Client: The target is an EAL domain-containing protein from Citrobacter freundii: MITTTRQLPILFSDASELLARFLTCAPVKTLNAAILQRQFQPVYQPIFNSQTGEIAGIEVLARWTHPQYGAIPPDIFIPLAEEHGLIASLTHQLIQQVIADLQSRLPLFPNGLYLNLNLSPENCLDPRFVVVY

The starting minibinder is: QSSRDKREKNFARILRNLLKTYRRAVERNKRYYEKAKKSGSEEEKKRAEEQFELYKKLFKELLEEIKRIIQEYRRRRQ

Predicted starting complex, target first:
Amino acid sequence: MITTTRQLPILFSDASELLARFLTCAPVKTLNAAILQRQFQPVYQPIFNSQTGEIAGIEVLARWTHPQYGAIPPDIFIPLAEEHGLIASLTHQLIQQVIADLQSRLPLFPNGLYLNLNLSPENCLDPRFVVVY
Amino acid sequence: QSSRDKREKNFARILRNLLKTYRRAVERNKRYYEKAKKSGSEEEKKRAEEQFELYKKLFKELLEEIKRIIQEYRRRRQ
């Protein structure tokens, strides 16, 4: 008996091919289902005062990891959500997770912390954050 | 006053700002809603109206959830 284990074109079905498949396979329906299934996660990025080095606030960014397509970039899914009327439901789902995180991690937040959630592609591309630990 | 009073005020402020963030997201959706109302099929108009009613319901639910959370935070400190 011959057991054929093909070396899958996983290297060719990497992130770029998976993204192309997402875009061609009803991406709006997939996005809406992902919101209902809570596939989006908040990511917290500290913002530092460049003069004092102190934390000034936290930017909340959205990350989408689809079970089949992997990571789908915000500069793809945010405009898609806005164009198709899904921005508010996406924001609501993220706010629910942010609230849960705040309740479970409240002692770790400094006094005077400002928290900004703005789902725009421009905010997701800012390279100026400095981690201070 | 106390550092715990400051933490409560900051926590409440953050939660209320999340409500403002949700309101702004609904305003960003307004383009889709106006497009559907102006030039959409009857099915698209119906979906847009159902979506708008959903967002109003979600706002009320989020507001009530935030009130409950602040009240529980205050109760724990007592």
């Amino acid at each position: 008996m011959i057991t054929t284990t093909r070396q899958l074109p996983i290297l060719f079905s990497d992130a770029s091919e998976l993204l192309a498949r997402f875009l061609t396979c009803a991406p709006v329906k997939t996005l809406n289902a992902a919101i209902l299934q809570r596939q989006f996660q908040p990511v917290y990025q500290p913002i530092f005062n460049s003069q004092t080095g102190e934390i000034a606030g936290i930017e909340v960014l959205a990350r989408w990891t689809h079970p089949q397509y992997g990571a789908i970039p915000p500069d793809i899914f945010i405009p898609l959500a806005e164009e198709h009327g899904l921005i508010a439901s996406l924001t609501h789902q993220l706010i629910q997770q942010v609230i849960a995180d705040l309740q479970s991690r409240l002692p770790l937040f400094p006094n005077g912390l400002y928290l900004n959630l703005n789902l725009s592609p421009e905010n997701c591309l800012d390279p100026r954050f400095v981690v201070v630990y | 006053q106390s550092s715990r009073d400051k933490r409560e005020k900051n926590f409440a402020r953050i939660l209320r700002n999340l409500l403002k963030t949700y309101r702004r997201a609904v305003e960003r959706n307004k383009r889709y809603y106006e497009k559907a109302k102006k030039s959409g099929s009857e099915e698209e108009k119906k979906r847009a109206e159902e979506q708008f009613e959903l967002y109003k319901k979600l706002f009320k639910e989020l507001l009530e959830e935030i009130k409950r959370i602040i009240q529980e935070y205050r109760r724990r400190r007592q």

Consultant: All structures and effects on binding here are computed rather than measured.

Client: What does Arg7His+Arg13Glu+Tyr55Leu do to the binder?

Consultant: In the first helix, Arg7 grazes target Asn111 and Arg13 hydrogen-bonds to target Leu113's backbone. Second-helix Tyr55 bonds to the target's Gly85 backbone and touches its Ala88 and Ser89. Predicted affinity falls. His7 bonds to Asn111, but Glu13 disengages and Leu55 keeps only Ala88, losses that may outweigh the gain.

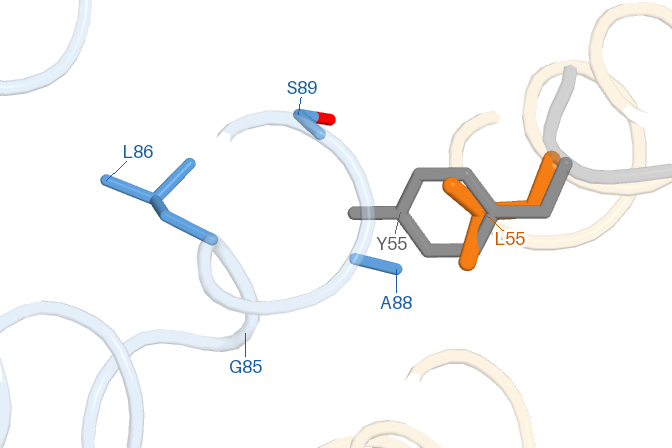
Tyr55Leu near Gly85, Ala88 and Ser89, with the old side chain gray, the new orange and target residues blue. The close-ups each come from a single predicted structure, whose polar contacts are dashed; the description keeps to bonds found in a majority of the models.

Client: And Ile14Met+Lys35Arg+Glu64Ala?

Consultant: First-helix Ile14 just reaches target Leu102, Leu113 and Leu115; Lys35 and Glu64 have no stable partners. Predicted affinity rises, making this mutant the incumbent. Longer, flexible Met14 nestles against all three leucines, Arg35 bonds to target Glu83's backbone, and Ala64 stays uninvolved. Better hydrophobic filling plausibly contributes, though no substitution is isolated.

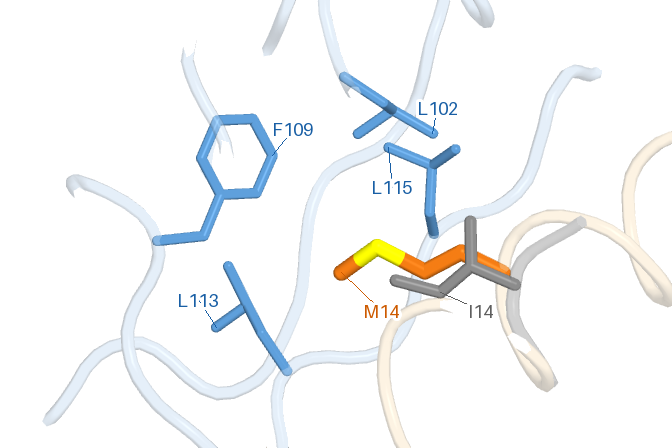
Ile14Met beside target Leu102, Leu113 and Leu115.

Client: How about Arg7Ile+Asn17Ser+Arg31Phe?

Consultant: Along the first helix, Arg7 now rests against target Leu106, Asn17 brushes target Leu115 and Asn116, and Arg31 is free. The combination is predicted to be very harmful. The substituted positions' contacts change little, but binder Asn10 loses target Gly112 and Leu113, suggesting a loosened hold on that loop.

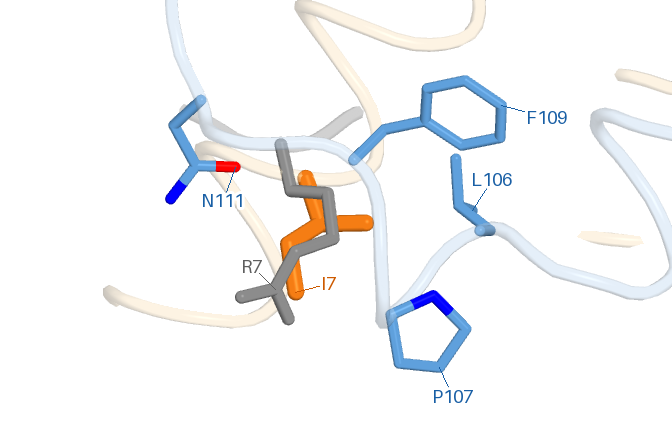
Arg7Ile near target Leu106 and Asn111.

Client: What about Tyr22Phe+Ala25Glu?

Consultant: Midway along the first helix, Tyr22 touches target Ala88 and His92, and Ala25 meets target Ala88 and Thr91. Predicted affinity falls sharply. The binder shifts, Phe22 moves to target Thr91 and Ile95, and Glu25 finds no partner. A larger, charged residue probably suits Ala25's snug site poorly.

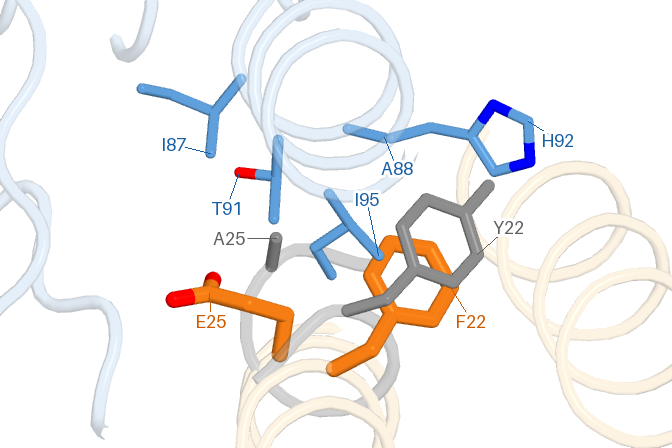
Tyr22Phe+Ala25Glu with target Ala88, Thr91, His92 and Ile95.

Client: And Arg28Val+Leu58Gln?

Consultant: First-helix Arg28 forms a salt bridge with target Glu82, touches its Ile87 and bonds to its Leu119 backbone. Second-helix Leu58 lies against target His92. This pair is predicted to be harmful. Val28 still touches Glu82 and Ile87 without the polar bonds, and Gln58 keeps His92. Either the lost bonds or a more polar neighbor for His92 could be responsible.

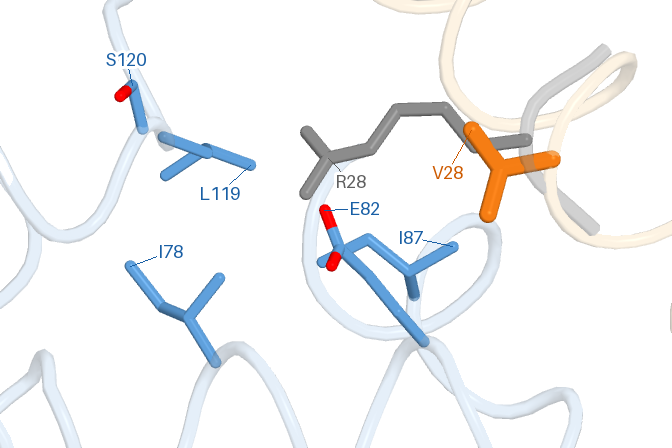
Arg28Val among target Glu82, Ile87 and Leu119.

Client: What happens with Arg7Gln+Phe11Leu+Gln71Ala?

Consultant: Arg7 touches target Leu106, first-helix Phe11 covers target Leu102 and Leu106, and Gln71 has no steady partner. Predicted affinity drops. Gln7 makes only glancing contacts, Leu11 misses Leu102, and binder Asn10 and Met14 release target Leu113. The larger aromatic ring may help seat this end of the helix.

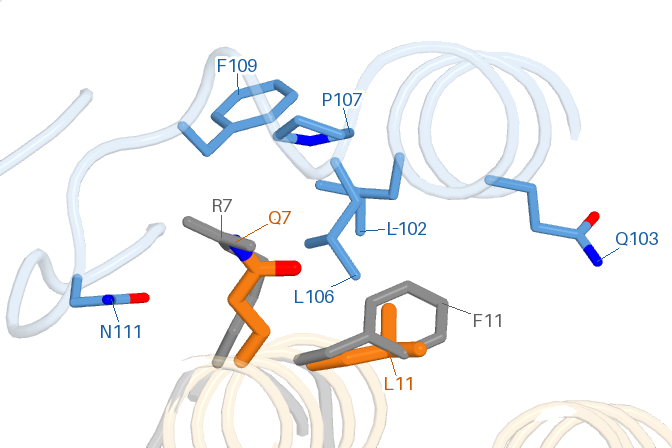
Phe11Leu+Arg7Gln near target Leu102, Leu106 and Asn111.

Client: And Arg28Ala+Tyr55Ala?

Consultant: Arg28 holds target Glu82, Ile87 and Leu119, while Tyr55 engages target Gly85, Ala88 and Ser89. The pair is predicted to be helpful and becomes the incumbent. Both alanines only skim the target and several hydrogen bonds vanish, but binder Tyr22 gains target Thr91 and Ile95, and binder Tyr32 gains target Glu83. Removing bulk may let the helices settle better. Evidently the salt bridge is dispensable, so its loss alone is a doubtful explanation for the Val28 mutant.

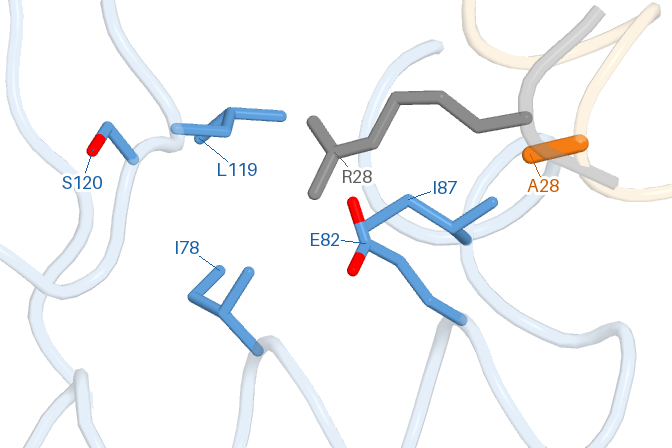
Arg28Ala beside target Glu82, Ile87 and Leu119.

Client: What does Asn17Lys+Leu62Phe do?

Consultant: Asn17 now bonds to target Leu115's backbone, and second-helix Leu62 touches target Ile95. Predicted affinity falls steeply. Lys17 loses that bond. Phe62 adds target Ile99, but binder Tyr22 leaves target Ala88 and binder Glu65 releases target Gln96, suggesting that the ring crowds its neighbors.

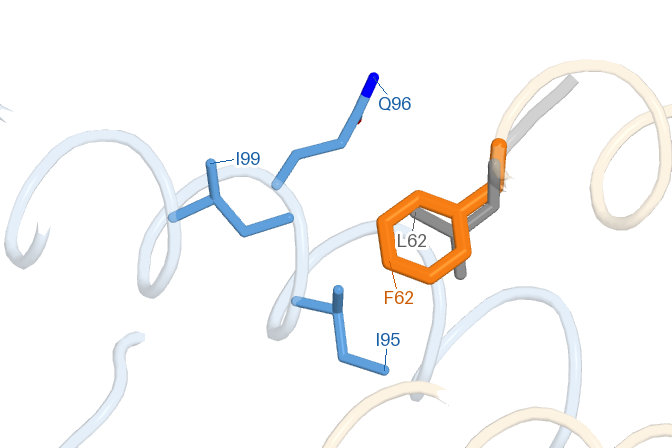
Leu62Phe against target Ile95, Gln96 and Ile99.

Client: And Arg7Gln+Asn29Trp+Ile69Tyr?

Consultant: Arg7 skims target Leu106, Phe109 and Asn111. First-helix Asn29 bonds to the backbone of target Gly85 and Ala88, and second-helix Ile69 meets target Gln103. This is predicted to be very harmful. No reliable binding arrangement emerges, so new contacts are unknown. Tryptophan plausibly cannot fit where a small amide bonds to backbone.

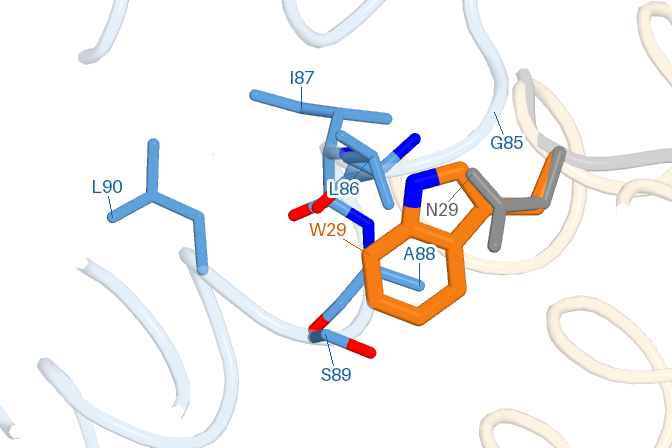
Asn29Trp, overlaid on the incumbent's pose, near target Gly85 and Ala88.

Client: How does Leu62Tyr+Glu65Ala+Tyr73Phe fare?

Consultant: Along the second helix, Leu62 touches target Ile95, Glu65 bonds to target Gln96, and Tyr73 meets target Leu106. There is a large fall in predicted affinity. Ala65 and Phe73 disengage. Tyr62 adds target Ile99 while binder Tyr22 again leaves target Ala88, echoing Phe62 and supporting the crowding interpretation.

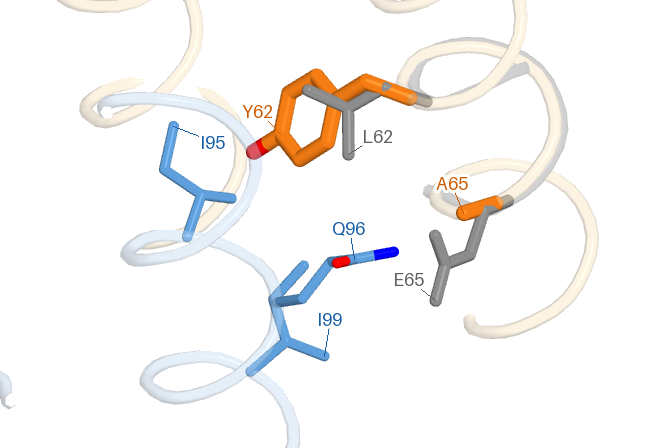
Leu62Tyr+Glu65Ala beside target Ile95, Gln96 and Ile99.

Client: What about Tyr32His+Gln51Ser?

Consultant: First-helix Tyr32 covers target Glu83, His84 and Gly85; second-helix Gln51 touches target Leu86 and bonds to its Ser89. The pair is predicted to be harmless, with no real gain, so the incumbent stays. His32 keeps His84 and Gly85 and bonds to Glu83's backbone, perhaps compensating as short Ser51 mostly withdraws.

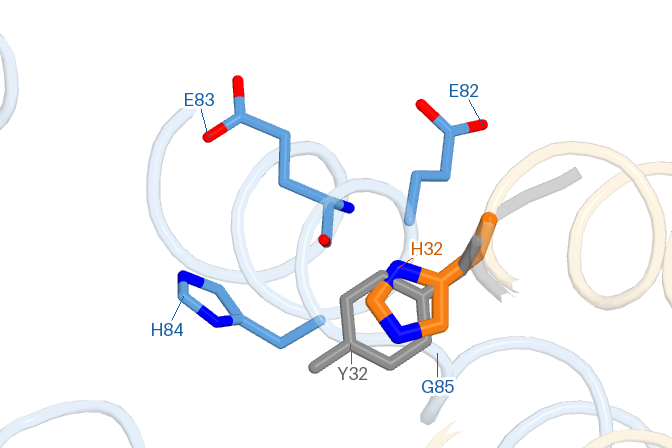
Tyr32His over target Glu83, His84 and Gly85.

Client: And Asn17Arg+Ile69Pro?

Consultant: Asn17 bonds to target Leu115's backbone, and Ile69 leans on target Gln103. Predicted affinity plunges. Arg17 loses the bond, as lysine did, and Pro69 loses its contact. Proline lacks a backbone amide hydrogen and may also distort the second helix.

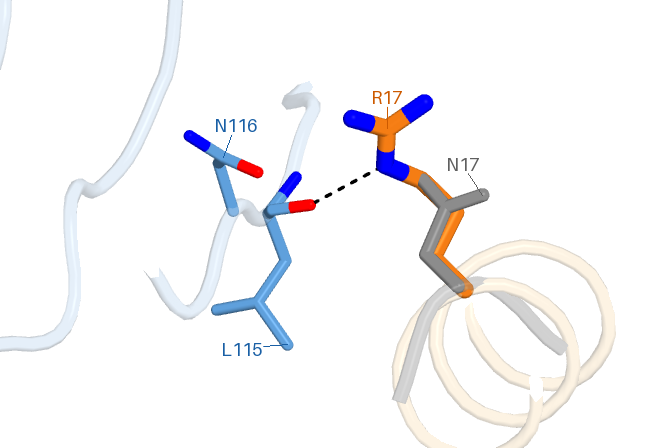
Asn17Arg next to target Leu115 and Asn116.

Client: What of Tyr22Arg+Ala28Gln+Arg35Asn?

Consultant: Tyr22 spans target Ala88, Thr91, His92 and Ile95. Ala28 grazes target Ile87, and Arg35 target Glu82 and Glu83. These substitutions are predicted to be severely harmful, and the binder cannot be placed with confidence. Replacing a central aromatic with a charge is a likely, though unisolated, cause.

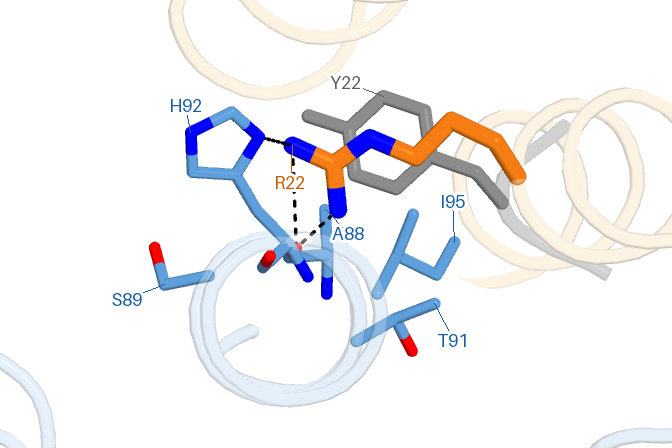
Tyr22Arg with target Ala88, Thr91, His92 and Ile95.

Client: And Leu54Met+Glu65Lys?

Consultant: Second-helix Leu54 brushes target Ser89, and Glu65 bonds to target Gln96. Predicted affinity is essentially unchanged, and the incumbent remains. Met54 has no stable contact, while Lys65 still bonds to Gln96. That amide can both donate and accept hydrogen bonds, which may explain why either charge serves.

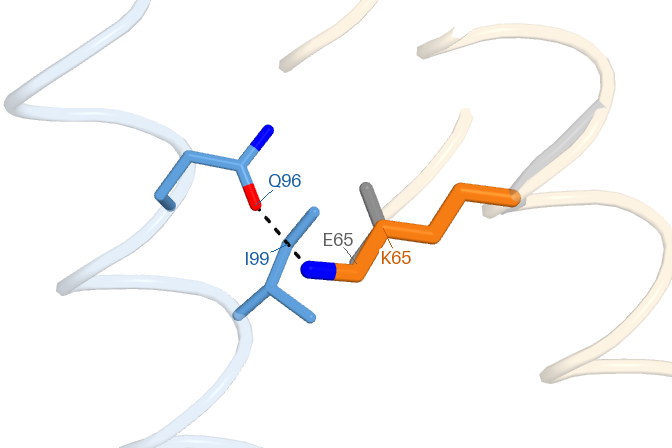
Glu65Lys near target Gln96 and Ile99.

Client: How about Arg7Glu+Met14Gln+Ala28Gln?

Consultant: Arg7 skims target Leu106, Phe109 and Asn111, Met14 sits among target Leu102, Leu113 and Leu115, and Ala28 grazes target Ile87. Predicted affinity falls a long way. Glu7 only brushes Asn111, and Gln28 rests on Ile87. Gln14 bonds to Leu113's backbone, but placing a polar amide among leucines probably costs more than that returns.

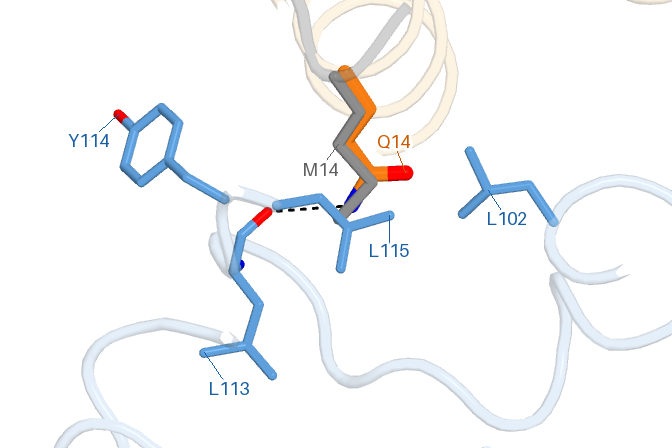
Met14Gln amid target Leu102, Leu113 and Leu115.

Client: And Ala25Arg+Ile66Thr?

Consultant: Ala25 fits against target Ile87, Ala88 and Thr91, and second-helix Ile66 just reaches target Ile99. The pair is predicted to be highly harmful. Arg25 keeps those partners and adds target Leu119 and a salt bridge to target Glu82, while Thr66 still grazes Ile99. The contacts don't explain this; strain at position 25 or a less stable binder core might.

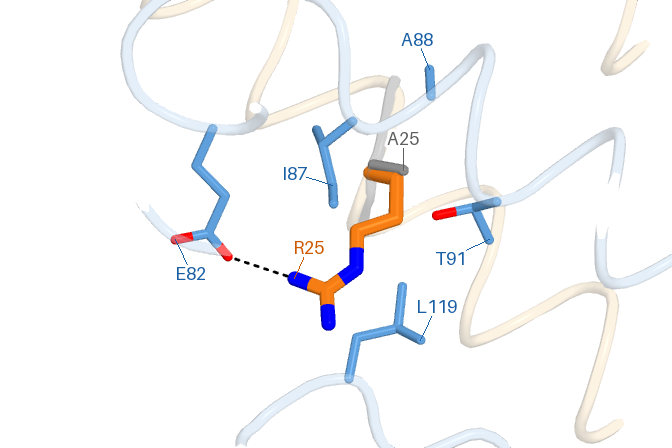
Ala25Arg among target Glu82, Ile87, Ala88, Thr91 and Leu119.

Client: Which design comes out best?

Consultant: The incumbent, Ile14Met+Lys35Arg+Glu64Ala+Arg28Ala+Tyr55Ala, has a confidently modelled interface and higher predicted affinity than the start: QSSRDKREKNFARMLRNLLKTYRRAVEANKRYYERAKKSGSEEEKKRAEEQFELAKKLFKELLAEIKRIIQEYRRRRQ

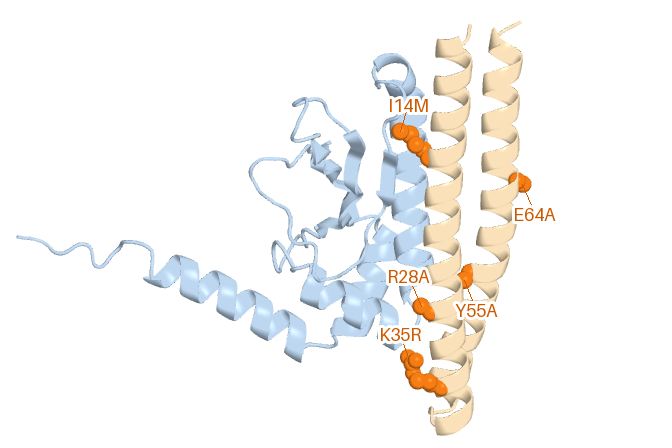
The final complex, with the target pale blue, the binder pale orange and side chains differing from the start as orange spheres.

Client: What does this target want from a binder?

Consultant: The predictions favor a hydrophobic stripe on the binder's first helix: aromatic Phe11 and flexible Met14 against the target's leucine cluster, Leu18 against its Ile95 and Val98, aromatic Tyr22 across its Ala88 to Ile95, and small Ala25. Around these, binder Asn10, Asn17, Thr21 and Asn29 supply compact hydrogen bonds to target backbone.

On the second helix, they favor keeping Leu58, Leu62, Ile69 and Tyr73, with a hydrogen-bonding side chain at 65. Alanines at 28 and 55 do well together, while 32, 51 and 54 appear tolerant.

They disfavor charges at binder positions 17, 22 and 25, a polar residue at 14, large rings at 29 or 62, and proline within a helix. Because the substitutions come in groups, each preference is an inference, but close fit appears to matter more than extra contacts or salt bridges.